# Mutating a minibinder against a DUF3108 domain-containing protein

The target is a DUF3108 domain-containing protein from an Acidobacteriota bacterium.

Target sequence: MHTNMSVLRIHATAVAIALAALAAPAAELNCHGPSNVEDFRYSWRLRGGLSWVAGLVFPTSGVGEMKTTYPKPGEQAPINSQLLITSTDRRTGFYAYESDMDQAGQRTLMTYHAYAWKNKSRNERTVFDYAKRTAFIHKQTPDKQWDRTEPLPPEQLRDVLTAIYYLRQNAAAIKTPIKTNIYSDGKSYPVMLRPVERRSFKMQGASVDALGFEIVDAPGGRKWPGGVRVWLSDDERRIPFRIEIQQSMASLQLELESVESCAFMQASK

Starting minibinder: MLERIVKFLRKKGNEALAIKARELDAEIRRENAGASEEEIDMLLITAVFEETMSDPQLLDDYVFYIFLPVGED

All structures and binding effects described here are inferred by computation, not observed in experiments.

## M42→E

Q: Binder M42, in helix 3, rests against target loop residues G49 and L50. What happens when it becomes glutamate?

A: Predicted binding is essentially unchanged, and the starting sequence remains the working design. E42 touches L50 but no longer G49. The carbon stem of glutamate may supply enough of methionine's nonpolar contact.

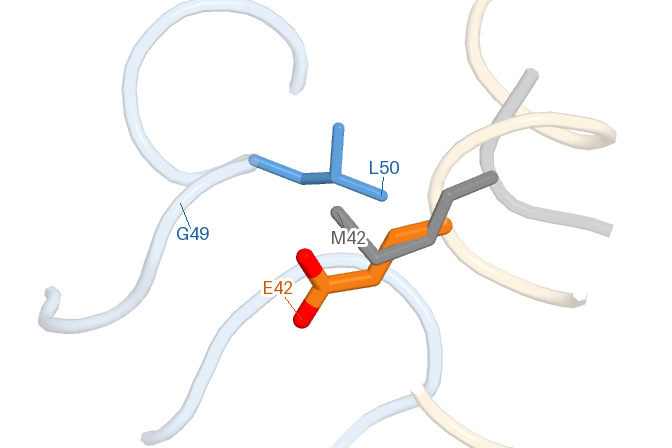
M42→E near target G49 and L50, with the old side chain in gray, the new one in orange and target residues in blue. In every panel, a dashed line is a polar contact in that particular model; the text goes by what most predictions agree on, which may be fewer bonds.

## F64→W

Q: Binder F64, in helix 4, lies against target V57, F58, W117 and K120. How does the larger ring of tryptophan fare?

A: The mutation is computed to be neutral and is not kept. W64 retains F58 and K120 and reaches Y115, but gives up V57 and W117. Binder V70 also gains a backbone hydrogen bond to target R122. The site seems to accommodate a bigger aromatic group, with gains and losses roughly cancelling.

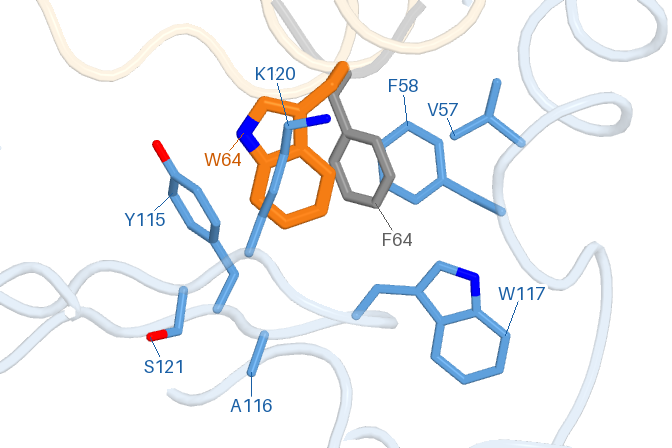
F64→W among target V57, F58, Y115, W117 and K120.

## V70→D

Q: Binder V70, in the loop after helix 4, touches target D185. What does an aspartate do here?

A: This variant outperforms the working design in silico and replaces it. D70 lies against target R122 and makes a backbone hydrogen bond to it, while binder I66 loses contact with target M249. An acidic side chain plausibly suits the positive surroundings of R122 and K120 better than valine does.

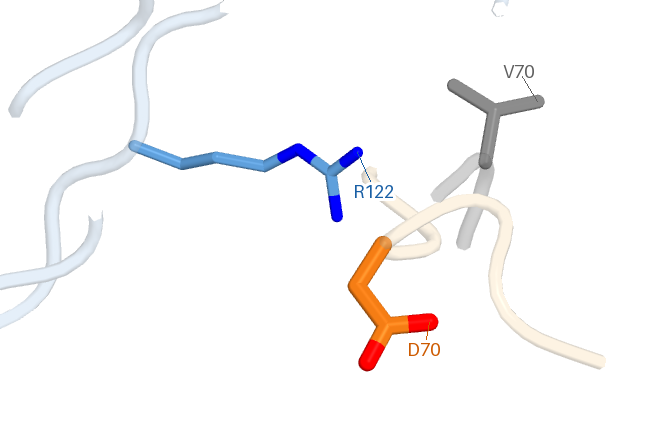
V70→D beside target R122, with the old binder laid onto the new pose.

## V63→K and L68→F

Q: In binder helix 4, V63 contacts target V57 and F58, and L68 contacts target F58, Y95 and Y115. What follows from placing lysine at 63 and phenylalanine at 68?

A: The pair is predicted to weaken binding severely and is discarded. The model finds no reliable arrangement for the complex, so there are no new contacts to read. Lysine may bring a charge onto a hydrophobic surface, and phenylalanine may crowd the target's rings, but their effects cannot be separated.

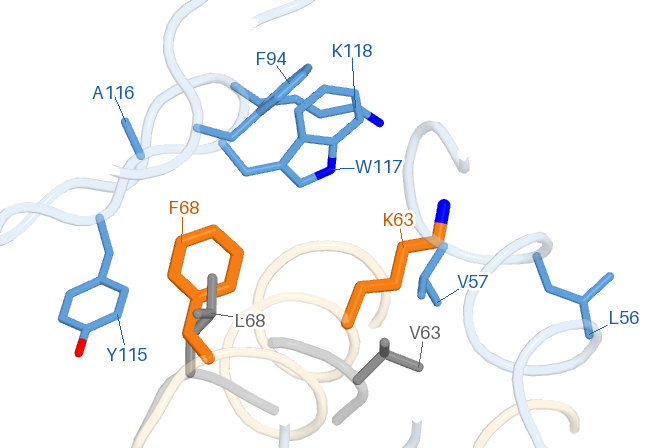
V63→K and L68→F, with target residues including L56, V57, F94, Y115 and W117.

## E38→K

Q: Binder E38, in helix 3, leans on target M249. What is the effect of reversing its charge with lysine?

A: By the model, the variant is less likely to bind, so E38 stays. K38 has no lasting contact with the target. Binder M42 also loses target M249, and binder D70 no longer rests against target R122. These losses suggest a looser fit, though the contacts do not show why the charge should matter.

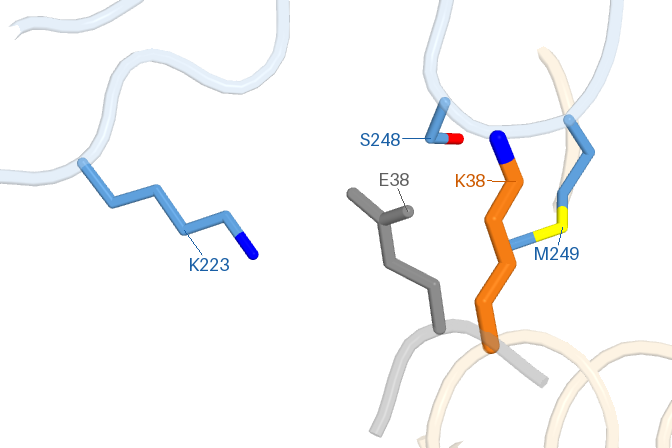
E38→K near target K223, S248 and M249.

## D60→N

Q: Binder D60, in helix 4, forms a salt bridge with target K118. How does asparagine, similar in shape but uncharged, compare?

A: It underperforms in silico, and the aspartate is retained. N60 still reaches K118, now through a hydrogen bond. Because the size hardly changes, the likely cost is the lost attraction between opposite charges.

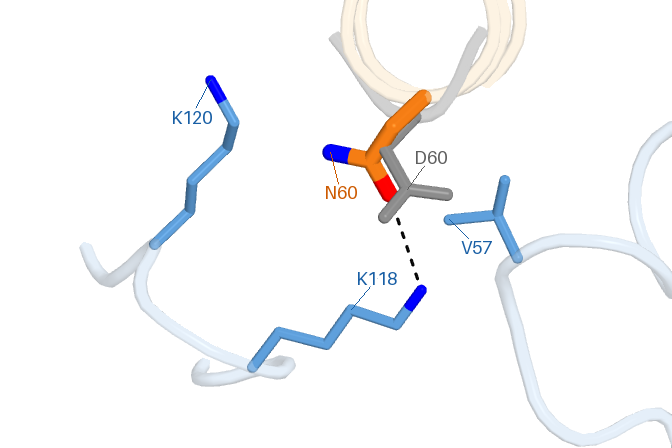
D60→N with target V57, K118 and K120.

## L68→E

Q: Binder L68 sits against the rings of target F58, Y95 and Y115. What if glutamate takes its place?

A: The mutation is computed to be highly unfavorable and is dropped. The binder cannot be placed on the target with confidence. A carboxylate among these rings would probably shed water without finding a compensating charge. This single mutation shows how sensitive position 68 is, though it does not settle the cause of the earlier double variant's result.

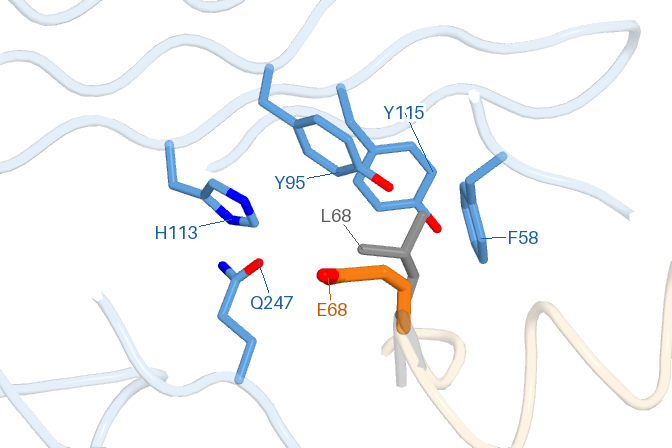
L68→E with target F58, Y95, H113, Y115 and Q247.

## F64→Y

Q: In the working design, binder F64 touches target V57, F58, Y115, W117 and K120. What comes of adding a hydroxyl to make tyrosine?

A: The change is predicted to impair binding, so F64 remains. Y64 makes a hydrogen bond to the backbone of W117 and keeps V57, F58 and K120, but no longer nestles against Y115 or W117. The salt bridge from binder D60 to target K118 disappears, as does the contact between binder M42 and target M249.

Since tryptophan was tolerated earlier, bulk alone is an unlikely explanation. Satisfying the hydroxyl may shift the ring at a cost greater than the new bond repays.

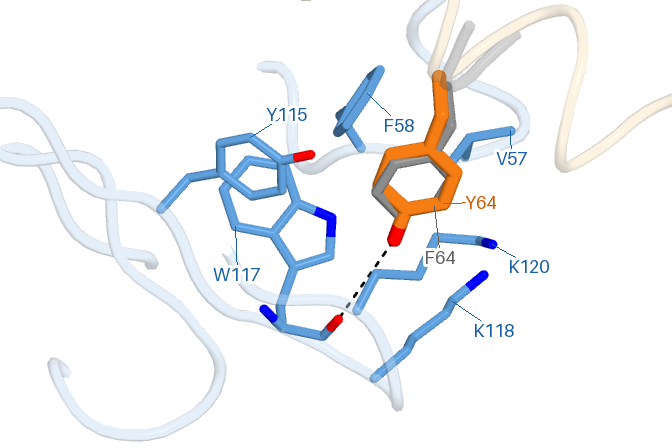
F64→Y among target V57, F58, Y115, W117, K118 and K120.

## F49→V

Q: Binder F49, in helix 3, presses on W52, V53 and L56 of a target helix. What happens with the much smaller valine?

A: The model finds this variant more likely to bind, and it becomes the working design. V49 only grazes those three residues, so the contacts do not explain the gain. One possibility is that removing the bulky ring lets the rest of the binder settle more comfortably.

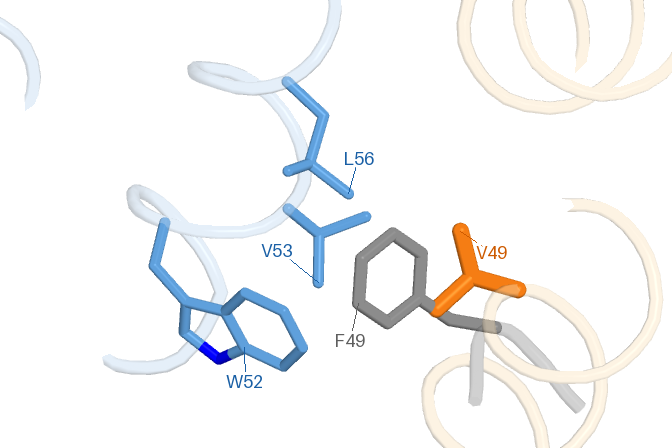
F49→V facing target W52, V53 and L56.

## M42→E alongside V49 and D70

Q: Binder M42 still touches target G49 and L50. How does glutamate fare now that the binder carries V49 and D70?

A: Once again there is no appreciable change in predicted binding, and M42 is kept. E42 contacts only L50. Binder V49 gains contact with target V53, while binder F64 loses target Y115 and binder D70 stops resting against target R122. Two neutral results suggest that position 42 does not specifically need methionine.

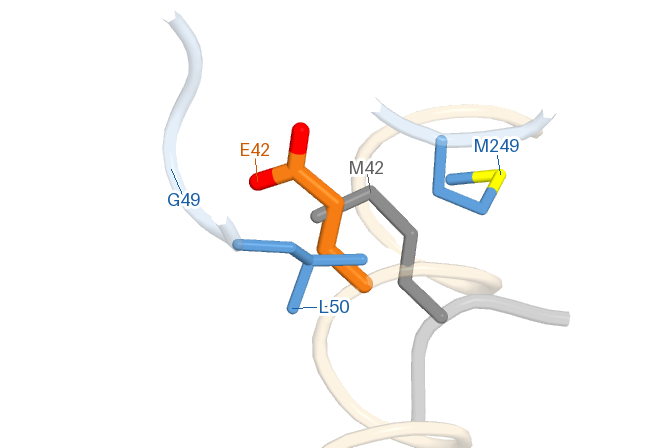
M42→E with target G49, L50 and M249.

## F64→Y and L68→P

Q: Binder F64 contacts target V57, F58, Y115, W117 and K120, and binder L68 contacts target F58, Y95 and Y115. What do tyrosine at 64 and proline at 68 do together?

A: This variant underperforms by a wide margin in silico and is set aside. The binder shifts on the target, and P68 touches S248 instead of the aromatic cluster. Y64 again bonds to the backbone of W117. New contacts, from binder D60 to target V57 and binder P69 to target Y115, apparently do not compensate.

Tyrosine alone carried a smaller predicted penalty in an earlier design, which hints that proline adds to it. Proline lacks both leucine's reach and the backbone NH that helps hold a helix together, but it is not tested alone.

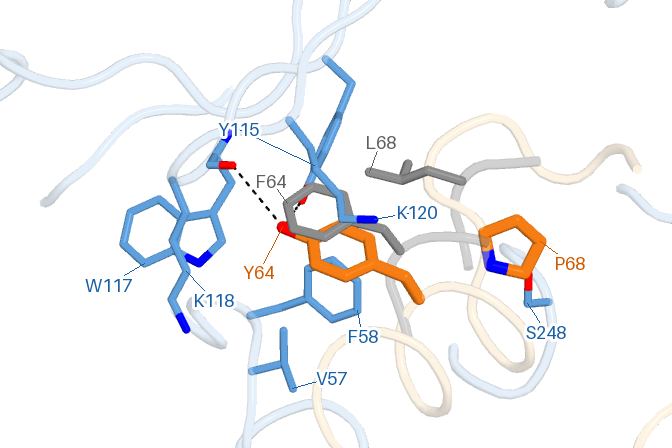
F64→Y and L68→P, with target residues including F58, Y115, W117 and S248.

## D70→Q

Q: Binder D70 rests against target R122 and shares a backbone hydrogen bond with it. What does the longer, neutral glutamine do?

A: It is predicted to weaken binding, and D70 stays. Q70 preserves the backbone bond but loses the close packing with R122, while binder V49 picks up target V53. Aspartate has now bettered both valine and glutamine in the model, which suggests that negative charge matters here more than polarity alone.

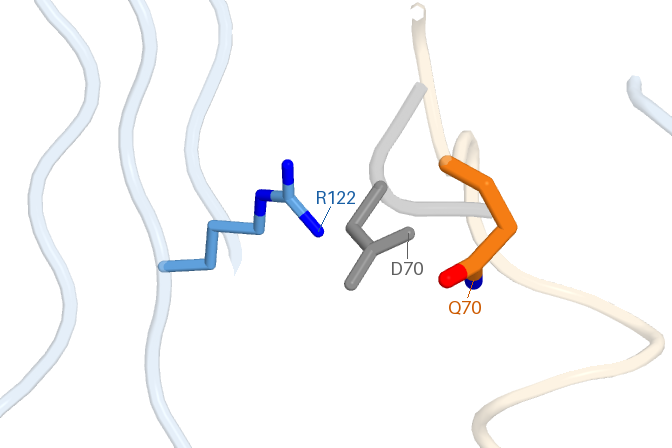
D70→Q beside target R122.

## Q57→R and P69→G

Q: Binder Q57, in helix 4, only brushes target K120, and binder P69, in the following loop, only brushes target R122. What results from arginine at 57 and glycine at 69?

A: Together they are predicted to improve binding, and both enter the working design. Neither new residue holds a consistent contact with the target. Instead, binder V49 meets target V53, binder M53 meets target L56, and binder D70 gains a hydrogen bond to target Y115. Binder F67 loses target A250, and D70 no longer rests against R122.

Glycine may free the loop to reposition D70, and arginine may act within the binder's own helix. Neither can be credited separately.

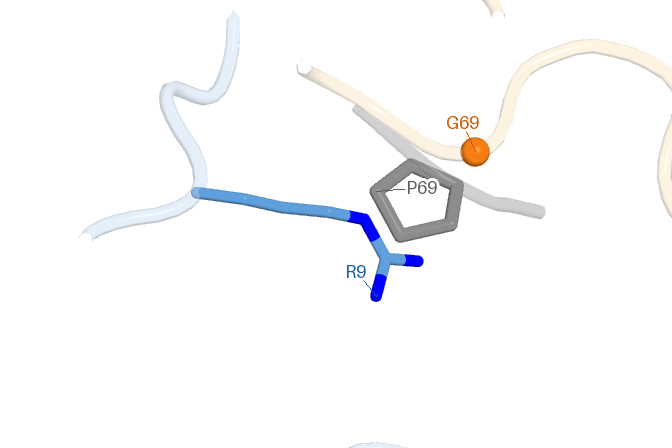
P69→G, with target R9 drawn.

## D61→R and F64→M

Q: Binder D61, in helix 4, forms a salt bridge with target K120, and binder F64 contacts target V57, F58, Y115, W117 and K120. What happens with arginine at 61 and methionine at 64?

A: The combination is computed to be strongly unfavorable and is not adopted. R61 has no stable partner on the target, and M64 keeps the old contacts except Y115. Binder D70 also loses Y115, and binder M53 loses target L56, although binder V63 gains target V53.

Arginine could be repelled by K120, and flexible methionine could fill the site less well than a ring. Either or both may be responsible.

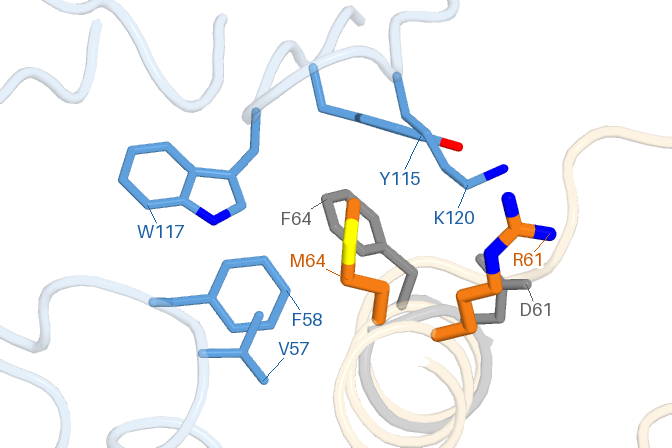
D61→R and F64→M with target V57, F58, Y115, W117 and K120.

## The final design

The best design carries V70→D, F49→V, Q57→R and P69→G. It is predicted to bind far better than the starting minibinder, and its interface is modelled with confidence.

Final sequence: MLERIVKFLRKKGNEALAIKARELDAEIRRENAGASEEEIDMLLITAVVEETMSDPRLLDDYVFYIFLGDGED

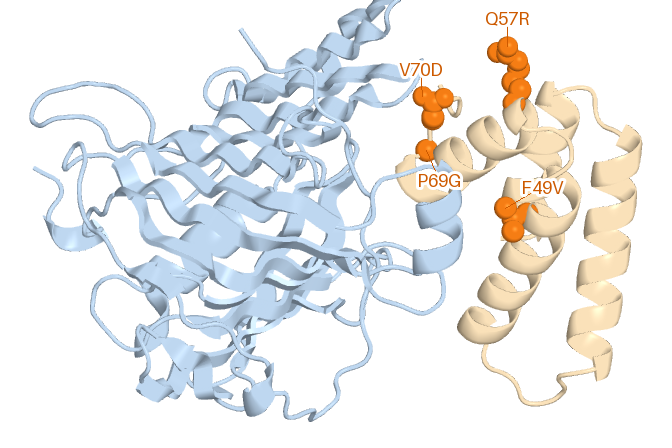
The final complex, with the target in pale blue, the binder in pale orange and side chains that differ from the start as orange spheres.

## What this target wants from a binder

The predictions favor a hydrophobic center on binder helix 4. V63, F64 and L68 gather around target F58, with F64 and L68 also reaching target Y115, while binder F67 covers target L50, V53 and A54. Position 64 does best with phenylalanine or tryptophan. Leucine is the choice at 68, since every variant replacing it fares much worse in silico, although only glutamate is tested alone.

Around that center, the model favors acidic residues facing the target's positive charges. Binder D60 pairs with target K118, D61 and D70 with K120, and D73 with R122 and K139. Single mutations support aspartate at 60 and 70 most directly.

On binder helix 3, the predictions prefer valine to phenylalanine at 49, accept methionine or glutamate at 42, and prefer glutamate to lysine at 38. Binder R57 and G69 are favored as a pair.

The computed results argue against a charge at 68, tyrosine at 64 and neutral amides at 60 or 70. They also caution against lysine at 63, phenylalanine or proline at 68, arginine at 61 and methionine at 64, each seen only in a double variant.